Student: What is the target, and where does the binder sit?

Tutor: It is a peptidylprolyl isomerase from a Xanthomonadales bacterium, possibly just one domain. The site is mostly helical, mixing charged side chains with hydrophobic patches.

Student: The target sequence is: MAIFINKVEISDEEIGREMQYHPAETREGAWHSAAQSLVIRQLLLQQAANNGLSADDALNSSSQQEEAVIDQLLEQDVKVPQADTATCRRFYDTHQESFIDKESGQRRAFDEVHEQIRGYIHTKAMRVAVAEYIKALSFEAEIKGFDL

The starting nanobody, numbered sequentially rather than by an antibody scheme, is: QVQLVESGGGLVQAGGSLRLSCAASGRRLIILMMGWFRQAPGKEREIVGAIVLTSGFIYYADSVRGRVTISRDYAQNTVYLQMNSLKPEDTAVYYCAAVSARKPGDFDFGLFFDYWGQGTQVTVSS

Modelled complex:
Amino acid sequence: MAIFINKVEISDEEIGREMQYHPAETREGAWHSAAQSLVIRQLLLQQAANNGLSADDALNSSSQQEEAVIDQLLEQDVKVPQADTATCRRFYDTHQESFIDKESGQRRAFDEVHEQIRGYIHTKAMRVAVAEYIKALSFEAEIKGFDL
Amino acid sequence: QVQLVESGGGLVQAGGSLRLSCAASGRRLIILMMGWFRQAPGKEREIVGAIVLTSGFIYYADSVRGRVTISRDYAQNTVYLQMNSLKPEDTAVYYCAAVSARKPGDFDFGLFFDYWGQGTQVTVSS
């Protein structure tokens, strides 16, 4: 039951330790979520290394170092344009309850919340774009023992 | 899962300054955004500001605009909230929050931040 990503093994022991971060209704569900997370992490770290990015600490006791490298990779390779004003206004108009000031009972003006809406929409689009980036990496990789 | 730990709160005189820190740790990957929220006694939690980590875009609530600055330490995976010209109305528990790229159930409209810290108290005396 070994998983390999471009000939790099992800062991059952690693998956077992990762399961503590992936609560699920069944053991099989937790295992799958943990394995998926480690596969994705490995894909991203291998791509970062291919781009000349790497963690400074070799002992992997600093997941902060690996997370920083992955953040740098995504910043370089995943670009999402900012939502334009029309898109932000449509969001505002269709979610008016979200913008009622509880203290005054009045709806906050669009201009007061425009930047917040823009950040929200952009971040949701980034989530989609990151998923597509990972999917593309998985198509280019040799993955054995796991269907991503 | 991501663990968020706030620090830097305390008691300060009106007109003073504080710098809050939020360190993100744990085995969770791909944090897309980190934000600061506050909740005063008897009031709803409200956004203070946020930073989109992958682009550097920063936004602030109107109530604090011009008085706060958000910054990050890329190497330490830490986000800061610098607060200046503090007023008694700024008294609240300040929370750090984060958005992850891989949160299950990402179709839940209305859920914006996936993870929250325990909070740090800021008290501004008059």
């Amino acid at each position: 039951m070994a998983i390999f990503i471009n000939k790099v093994e992800i062991s059952d022991e690693e998956i077992g330790r990762e399961m503590q971060y992936h609560p699920a209704e069944t053991r099989e569900g937790a295992w799958h979520s943990a394995a998926q997370s480690l596969v994705i992490r490995q894909l991203l770290l291998q791509q970062a290394a291919n781009n000349g990015l790497s963690a400074d600490d070799a002992l992997n006791s600093s997941s902060q170092q690996e997370e920083a490298v992955i953040d740098q990779l995504l910043e370089q390779d995943v670009k999402v344009p900012q939502a334009d004003t029309a898109t932000c206004r449509r969001f505002y108009d269709t979610h008016q309850e979200s913008f009622i000031d509880k203290e005054s009972g009045q709806r906050r003006a669009f201009d007061e919340v425009h930047e917040q809406i823009r950040g929200y929409i952009h971040t949701k689009a980034m989530r989609v774009a990151v998923a597509e980036y990972i999917k593309a990496l998985s198509f280019e990789a040799e993955i054995k023992g796991f269907d991503l | 899962q991501v663990q968020l730990v706030e620090s830097g709160g305390g008691l300060v005189q009106a007109g003073g300054s504080l710098r809050l820190s939020c360190a993100a740790s744990g085995r969770r990957l791909i944090i897309l955004m980190m934000g600061w929220f506050r909740q005063a006694p008897g009031k709803e939690r409200e956004i203070v500001g946020a930073i989109v980590l992958t682009s550097g875009f920063i936004y602030y609530a109107d109530s604090v605009r011009g008085r706060v600055t958000i910054s990050r330490d890329y190497a330490q995976n830490t986000v800061y909230l610098q607060m200046n010209s503090l007023k008694p109305e700024d008294t609240a528990v300040y929370y750090c929050a984060a958005v992850s790229a891989r949160k299950p159930g990402d179709f839940d409209f209305g859920l914006f931040f996936d993870y929250w810290g325990q909070g740090t108290q800021v008290t501004v005396s008059s």

Tutor: All structures and binding effects here are computed, not measured, and may be mistaken.

Student: What does the first trial, L29R/V99D/A101D, do?

Tutor: It is predicted to bind worse, so the starting design stays. In CDR1, Leu29 lies against the target's Arg41, Glu67 and Ile70. Arginine gives that up and sits near the target's Arg127, probably repelling it. The binder's Asp99 gains a salt bridge to Arg127, but the pose shifts and other contacts disappear.

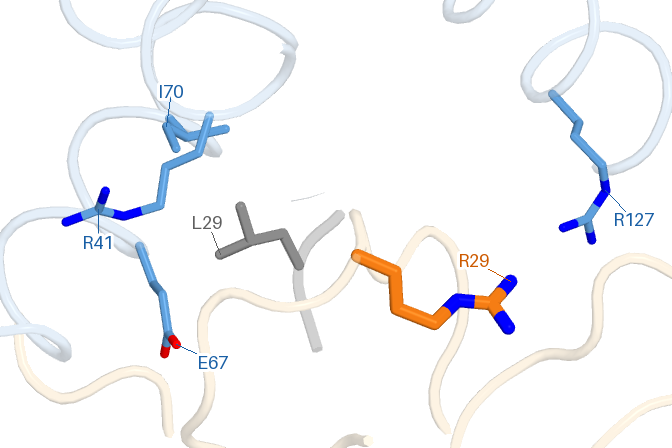
L29R near Arg41, Glu67, Ile70 and Arg127, with the old side chain gray, the new orange and target residues blue. Each close-up shows one of several predicted models, with close polar atoms joined by dashes; the text follows the consensus of the predictions, so the two can differ.

Student: And M33E/R102L?

Tutor: This comes out ahead in the prediction and becomes the best design so far. In CDR1, Glu33 hydrogen-bonds to the target's Thr123, where methionine only packed. In CDR3, Leu102 keeps arginine's contact with the target's Ile40, plausibly suiting that nonpolar neighbor better. Either mutation could be responsible.

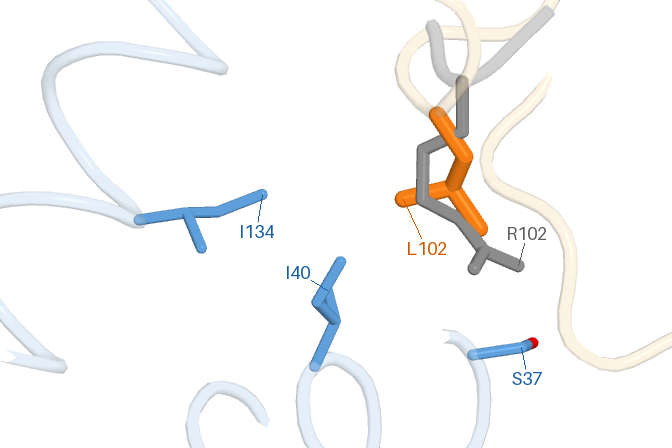
R102L beside the target's Ser37, Ile40 and Ile134.

Student: What about adding G26A/P104F/F112L?

Tutor: That is far inferior by the score. Binder positions 26 and 104 have little contact before or after. In CDR3, Leu112 still meets the target's Tyr120 and Thr123. Losing the aromatic ring may matter, but the contacts don't clearly explain the drop.

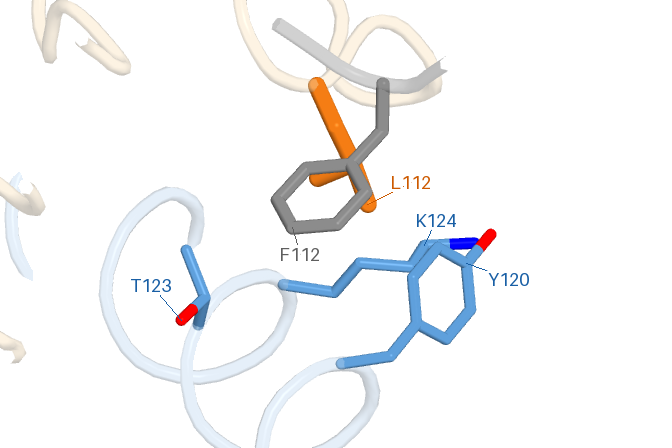
F112L with the target's Tyr120, Thr123 and Lys124.

Student: How does R27Q/Y59L fare?

Tutor: The predicted effect is strongly negative, with no reliable placement of the binder. In CDR1, Arg27 only grazes the target beforehand, while Tyr59 in CDR2 rests on the target's Glu115, Gln116 and Gly119. Leucine may cover that stretch poorly, though the lost charge could also matter.

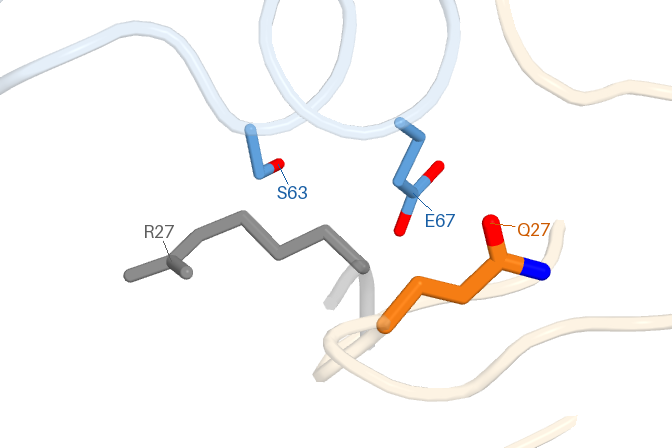
R27Q near the target's Ser63 and Glu67.

Student: What happens with P104Q/F109W/F112W in CDR3?

Tutor: The prediction is essentially unchanged, so none is kept. Trp109 retains phenylalanine's contacts with the target's Phe91, Phe99, Gln116, Ile117 and Tyr120, adding Ser98. Trp112 holds the target's Tyr120 but loses Thr123, and Gln104 makes no lasting contact. Larger rings seem tolerated without net benefit.

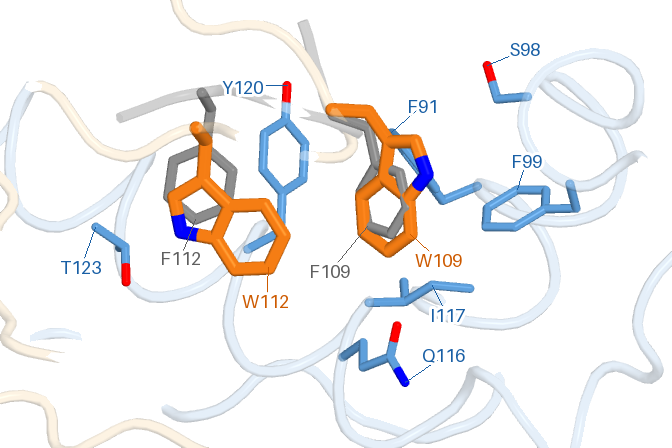
F109W/F112W among the target's Phe91, Ser98, Phe99, Gln116, Ile117, Tyr120 and Thr123.

Student: And G26M/V99H?

Tutor: It is expected to hurt badly, and the binder's position becomes uncertain. In CDR3, Val99 sits against the target's Thr123, where histidine may be too bulky. The binder's Gly26 only brushes the target's Tyr21, but methionine could restrict CDR1's backbone.

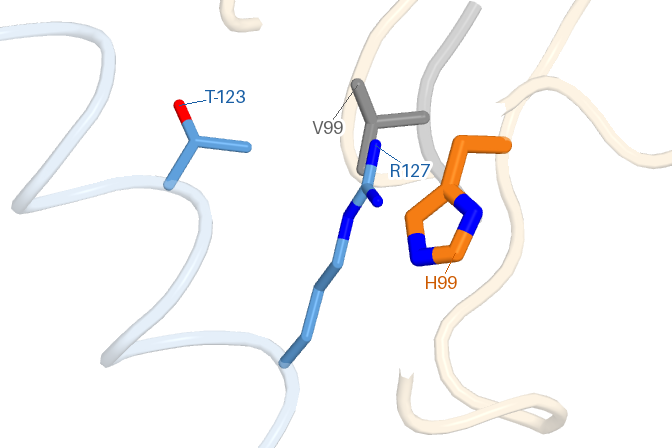
V99H near the target's Thr123 and Arg127.

Student: What does G26A/F107L do?

Tutor: It comes out about level and is not kept. In CDR3, Leu107 loses phenylalanine's packing against the target's Tyr120, but keeps the backbone hydrogen bond to it and the contacts with Lys124 and Arg127. That ring looks dispensable. The binder's Ala26 stays peripheral and seems tolerated, pointing to P104F or F112L in the earlier drop.

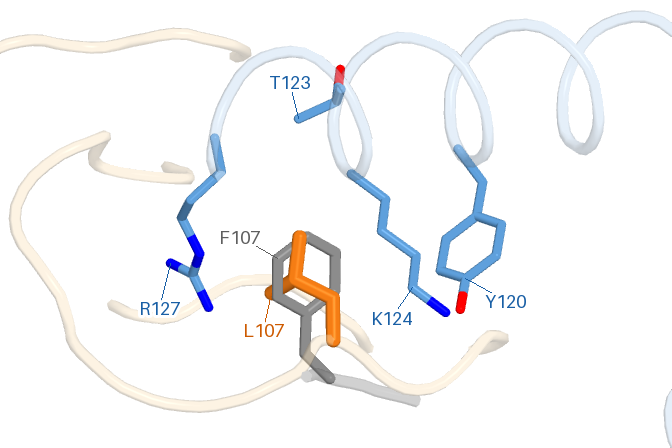
F107L beside the target's Tyr120, Thr123, Lys124 and Arg127.

Student: How about I30E/S55G/F107H?

Tutor: This is predicted to bind much worse. In CDR1, Glu30 keeps isoleucine's neighbors, the target's Ile70 and Leu74, and placing a charge against them is probably costly. The binder's Gly55 loses serine's faint contacts, while His107 keeps the backbone bond and adds a hydrogen bond to the target's Arg127.

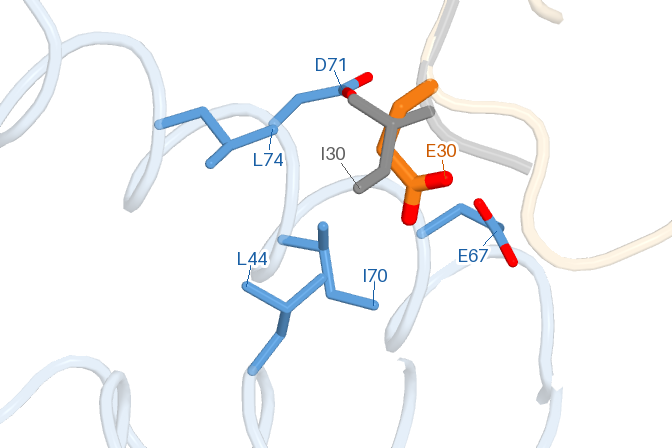
I30E among the target's Leu44, Glu67, Ile70, Asp71 and Leu74.

Student: And R28P/V52I/T54L?

Tutor: It is superior by the score, and all three join the best design so far. In CDR1, Pro28 rests against the target's Glu67 and removes a positive charge from beside Arg41. In CDR2, Ile52 keeps the target's His122 and adds Gly119. Leu54 gives up threonine's hydrogen bond to His122, but extends from the target's Met126 to Asp71, Leu74 and Glu75. Less repulsion and fuller packing may both contribute.

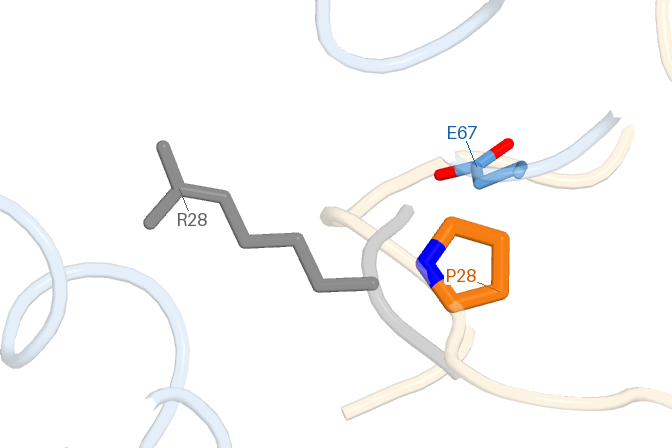
R28P beside the target's Glu67, with the old binder superimposed on the new pose.

Student: What comes of L29I/E33D/L54I/G105Y?

Tutor: It falls far behind in the prediction, without a dependable pose. Isoleucine branches closer to the backbone than leucine, which may spoil the binder's fit at 54, or at 29 against the target's Ile40 and Arg41. Asp33 may be too short to reach the target's Thr123, and Tyr105 replaces a flexible CDR3 glycine. Even conservative mutations can be risky together.

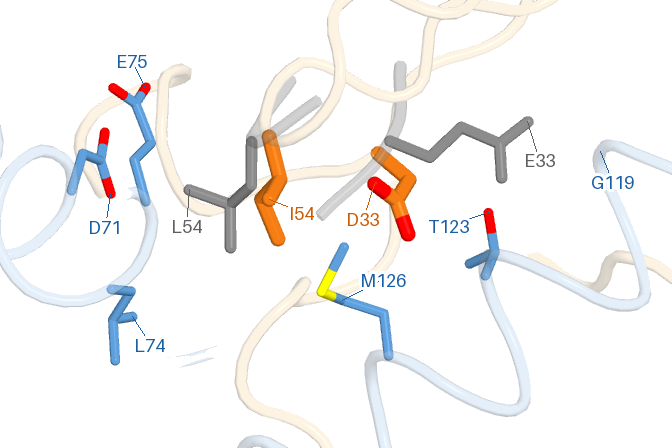
L54I/E33D overlaid on the earlier design's pose, with the target's Asp71, Leu74, Glu75, Gly119, Thr123 and Met126.

Student: And L29S/E33L/L54N/F112Y?

Tutor: The predicted effect is negative. The binder's Ser29 trades packing for hydrogen bonds to the target's Glu67. Leu33 cannot make glutamate's bond to the target's Thr123, Asn54 only skims His122 and Met126, and Tyr112 loses its hold on Tyr120 and Thr123. The new bonds apparently do not repay these losses.

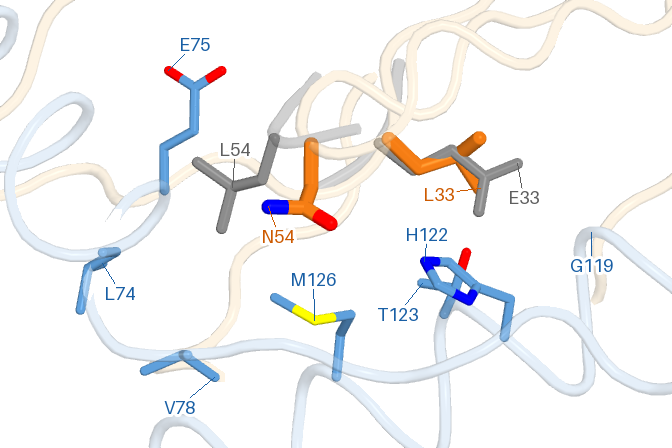
L54N/E33L with the target's Leu74, Glu75, Val78, Gly119, His122, Thr123 and Met126.

Student: What about L54A/F57I/G110S?

Tutor: That is expected to hurt considerably. In CDR2, Ala54 hardly reaches the surface leucine covered, and Ile57 keeps the target's Gln82 but loses Arg118 and Gly119. The binder's position 110 has no stable contact either way, so reduced CDR2 packing is the likely cause.

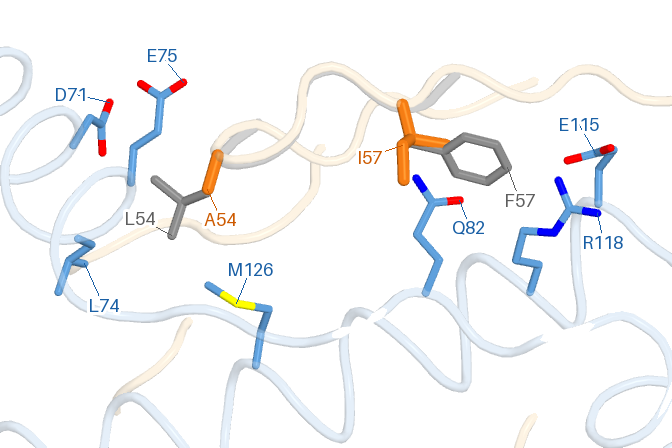
L54A/F57I with the target's Asp71, Leu74, Glu75, Gln82, Glu115, Arg118 and Met126.

Student: How does D106P/F107G/G110K/L111N fare?

Tutor: It is predicted to bind better, becoming the best design so far. In CDR3, Pro106 gives up a salt bridge to the target's Lys124, and Gly107 keeps only the backbone bond to Tyr120. The binder's Lys110 newly reaches the target's Ser98, Phe112 gains Lys124, and position 111 still has no lasting contact. Proline and glycine may favor a suitable loop shape, since contacts alone don't explain the gain.

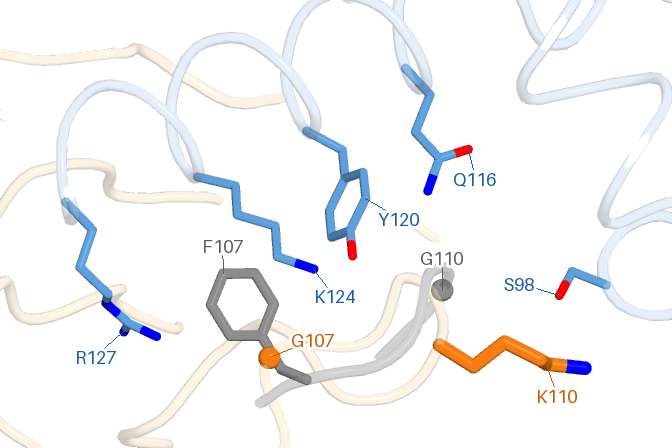
F107G/G110K with the target's Ser98, Gln116, Tyr120, Lys124 and Arg127.

Student: And S100F/K110N?

Tutor: The predicted effect is about neutral, so neither is kept. The binder's Phe100 retains serine's backbone hydrogen bond to the target's Arg127. Asn110 replaces lysine's packing on the target's Ser98 with a hydrogen bond to its backbone, suggesting that the positive charge is unnecessary.

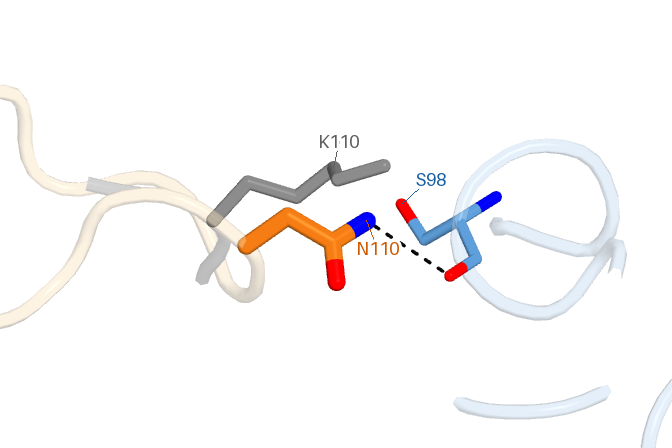
K110N beside the target's Ser98.

Student: What does I52T/L54E/A101R/D114N do?

Tutor: It is far inferior by the score, with no trustworthy pose. Judging from the previous contacts, the binder's Thr52 offers less nonpolar surface, and Glu54 brings negative charge toward the target's Asp71 and Glu75. Arg101 adds positive charge near the target's Arg127, while Asn114 removes a salt bridge to it. Any of these could contribute.

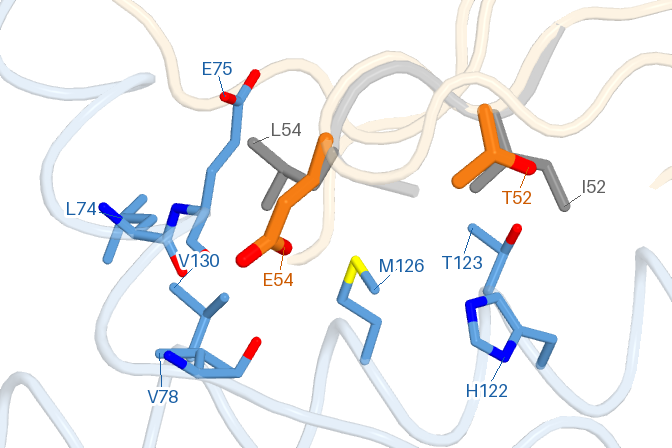
L54E/I52T overlaid on the earlier design's pose, with the target's Leu74, Glu75, Val78, His122, Thr123, Met126 and Val130.

Student: Which design is best overall?

Tutor: The one combining M33E/R102L, R28P/V52I/T54L and D106P/F107G/G110K/L111N. It is predicted to bind far better than the start, with a confidently modelled interface.

Its sequence is: QVQLVESGGGLVQAGGSLRLSCAASGRPLIILEMGWFRQAPGKEREIVGAIILLSGFIYYADSVRGRVTISRDYAQNTVYLQMNSLKPEDTAVYYCAAVSALKPGPGDFKNFFDYWGQGTQVTVSS

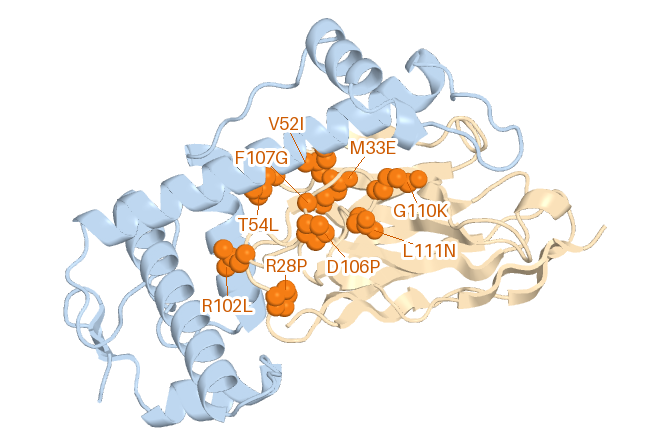
The final complex, with the target pale blue, the binder pale orange and side chains that differ from the start as orange spheres.

Student: So what does this target want from a binder?

Tutor: The predictions favor nonpolar packing supported by a few polar links, though grouped mutations leave individual roles uncertain. The binder's Leu29 and Leu102 cover the target's Ile40, Ile30 and Leu54 cover Leu74, and Ile52 meets His122. Aromatic rings suit binder positions 57, 59, 109 and 112, facing the target's Gln82, Gln116, Phe91 and Tyr120 respectively, although tyrosine at 112 loses contact.

The favored polar links run from the binder's Glu33 to Thr123, Asp114 to Arg127 and Arg27 to Glu18. Binder positions 100 and 107 hydrogen-bond through their backbones, leaving more freedom for the side chain.

The predictions argue against positive charge near the target's Arg41 or Arg127, apart from the binder's well-paired Arg27. They also disfavor acids at binder positions 30 and 54, bulk at 99, and smaller or differently branched replacements for Leu54.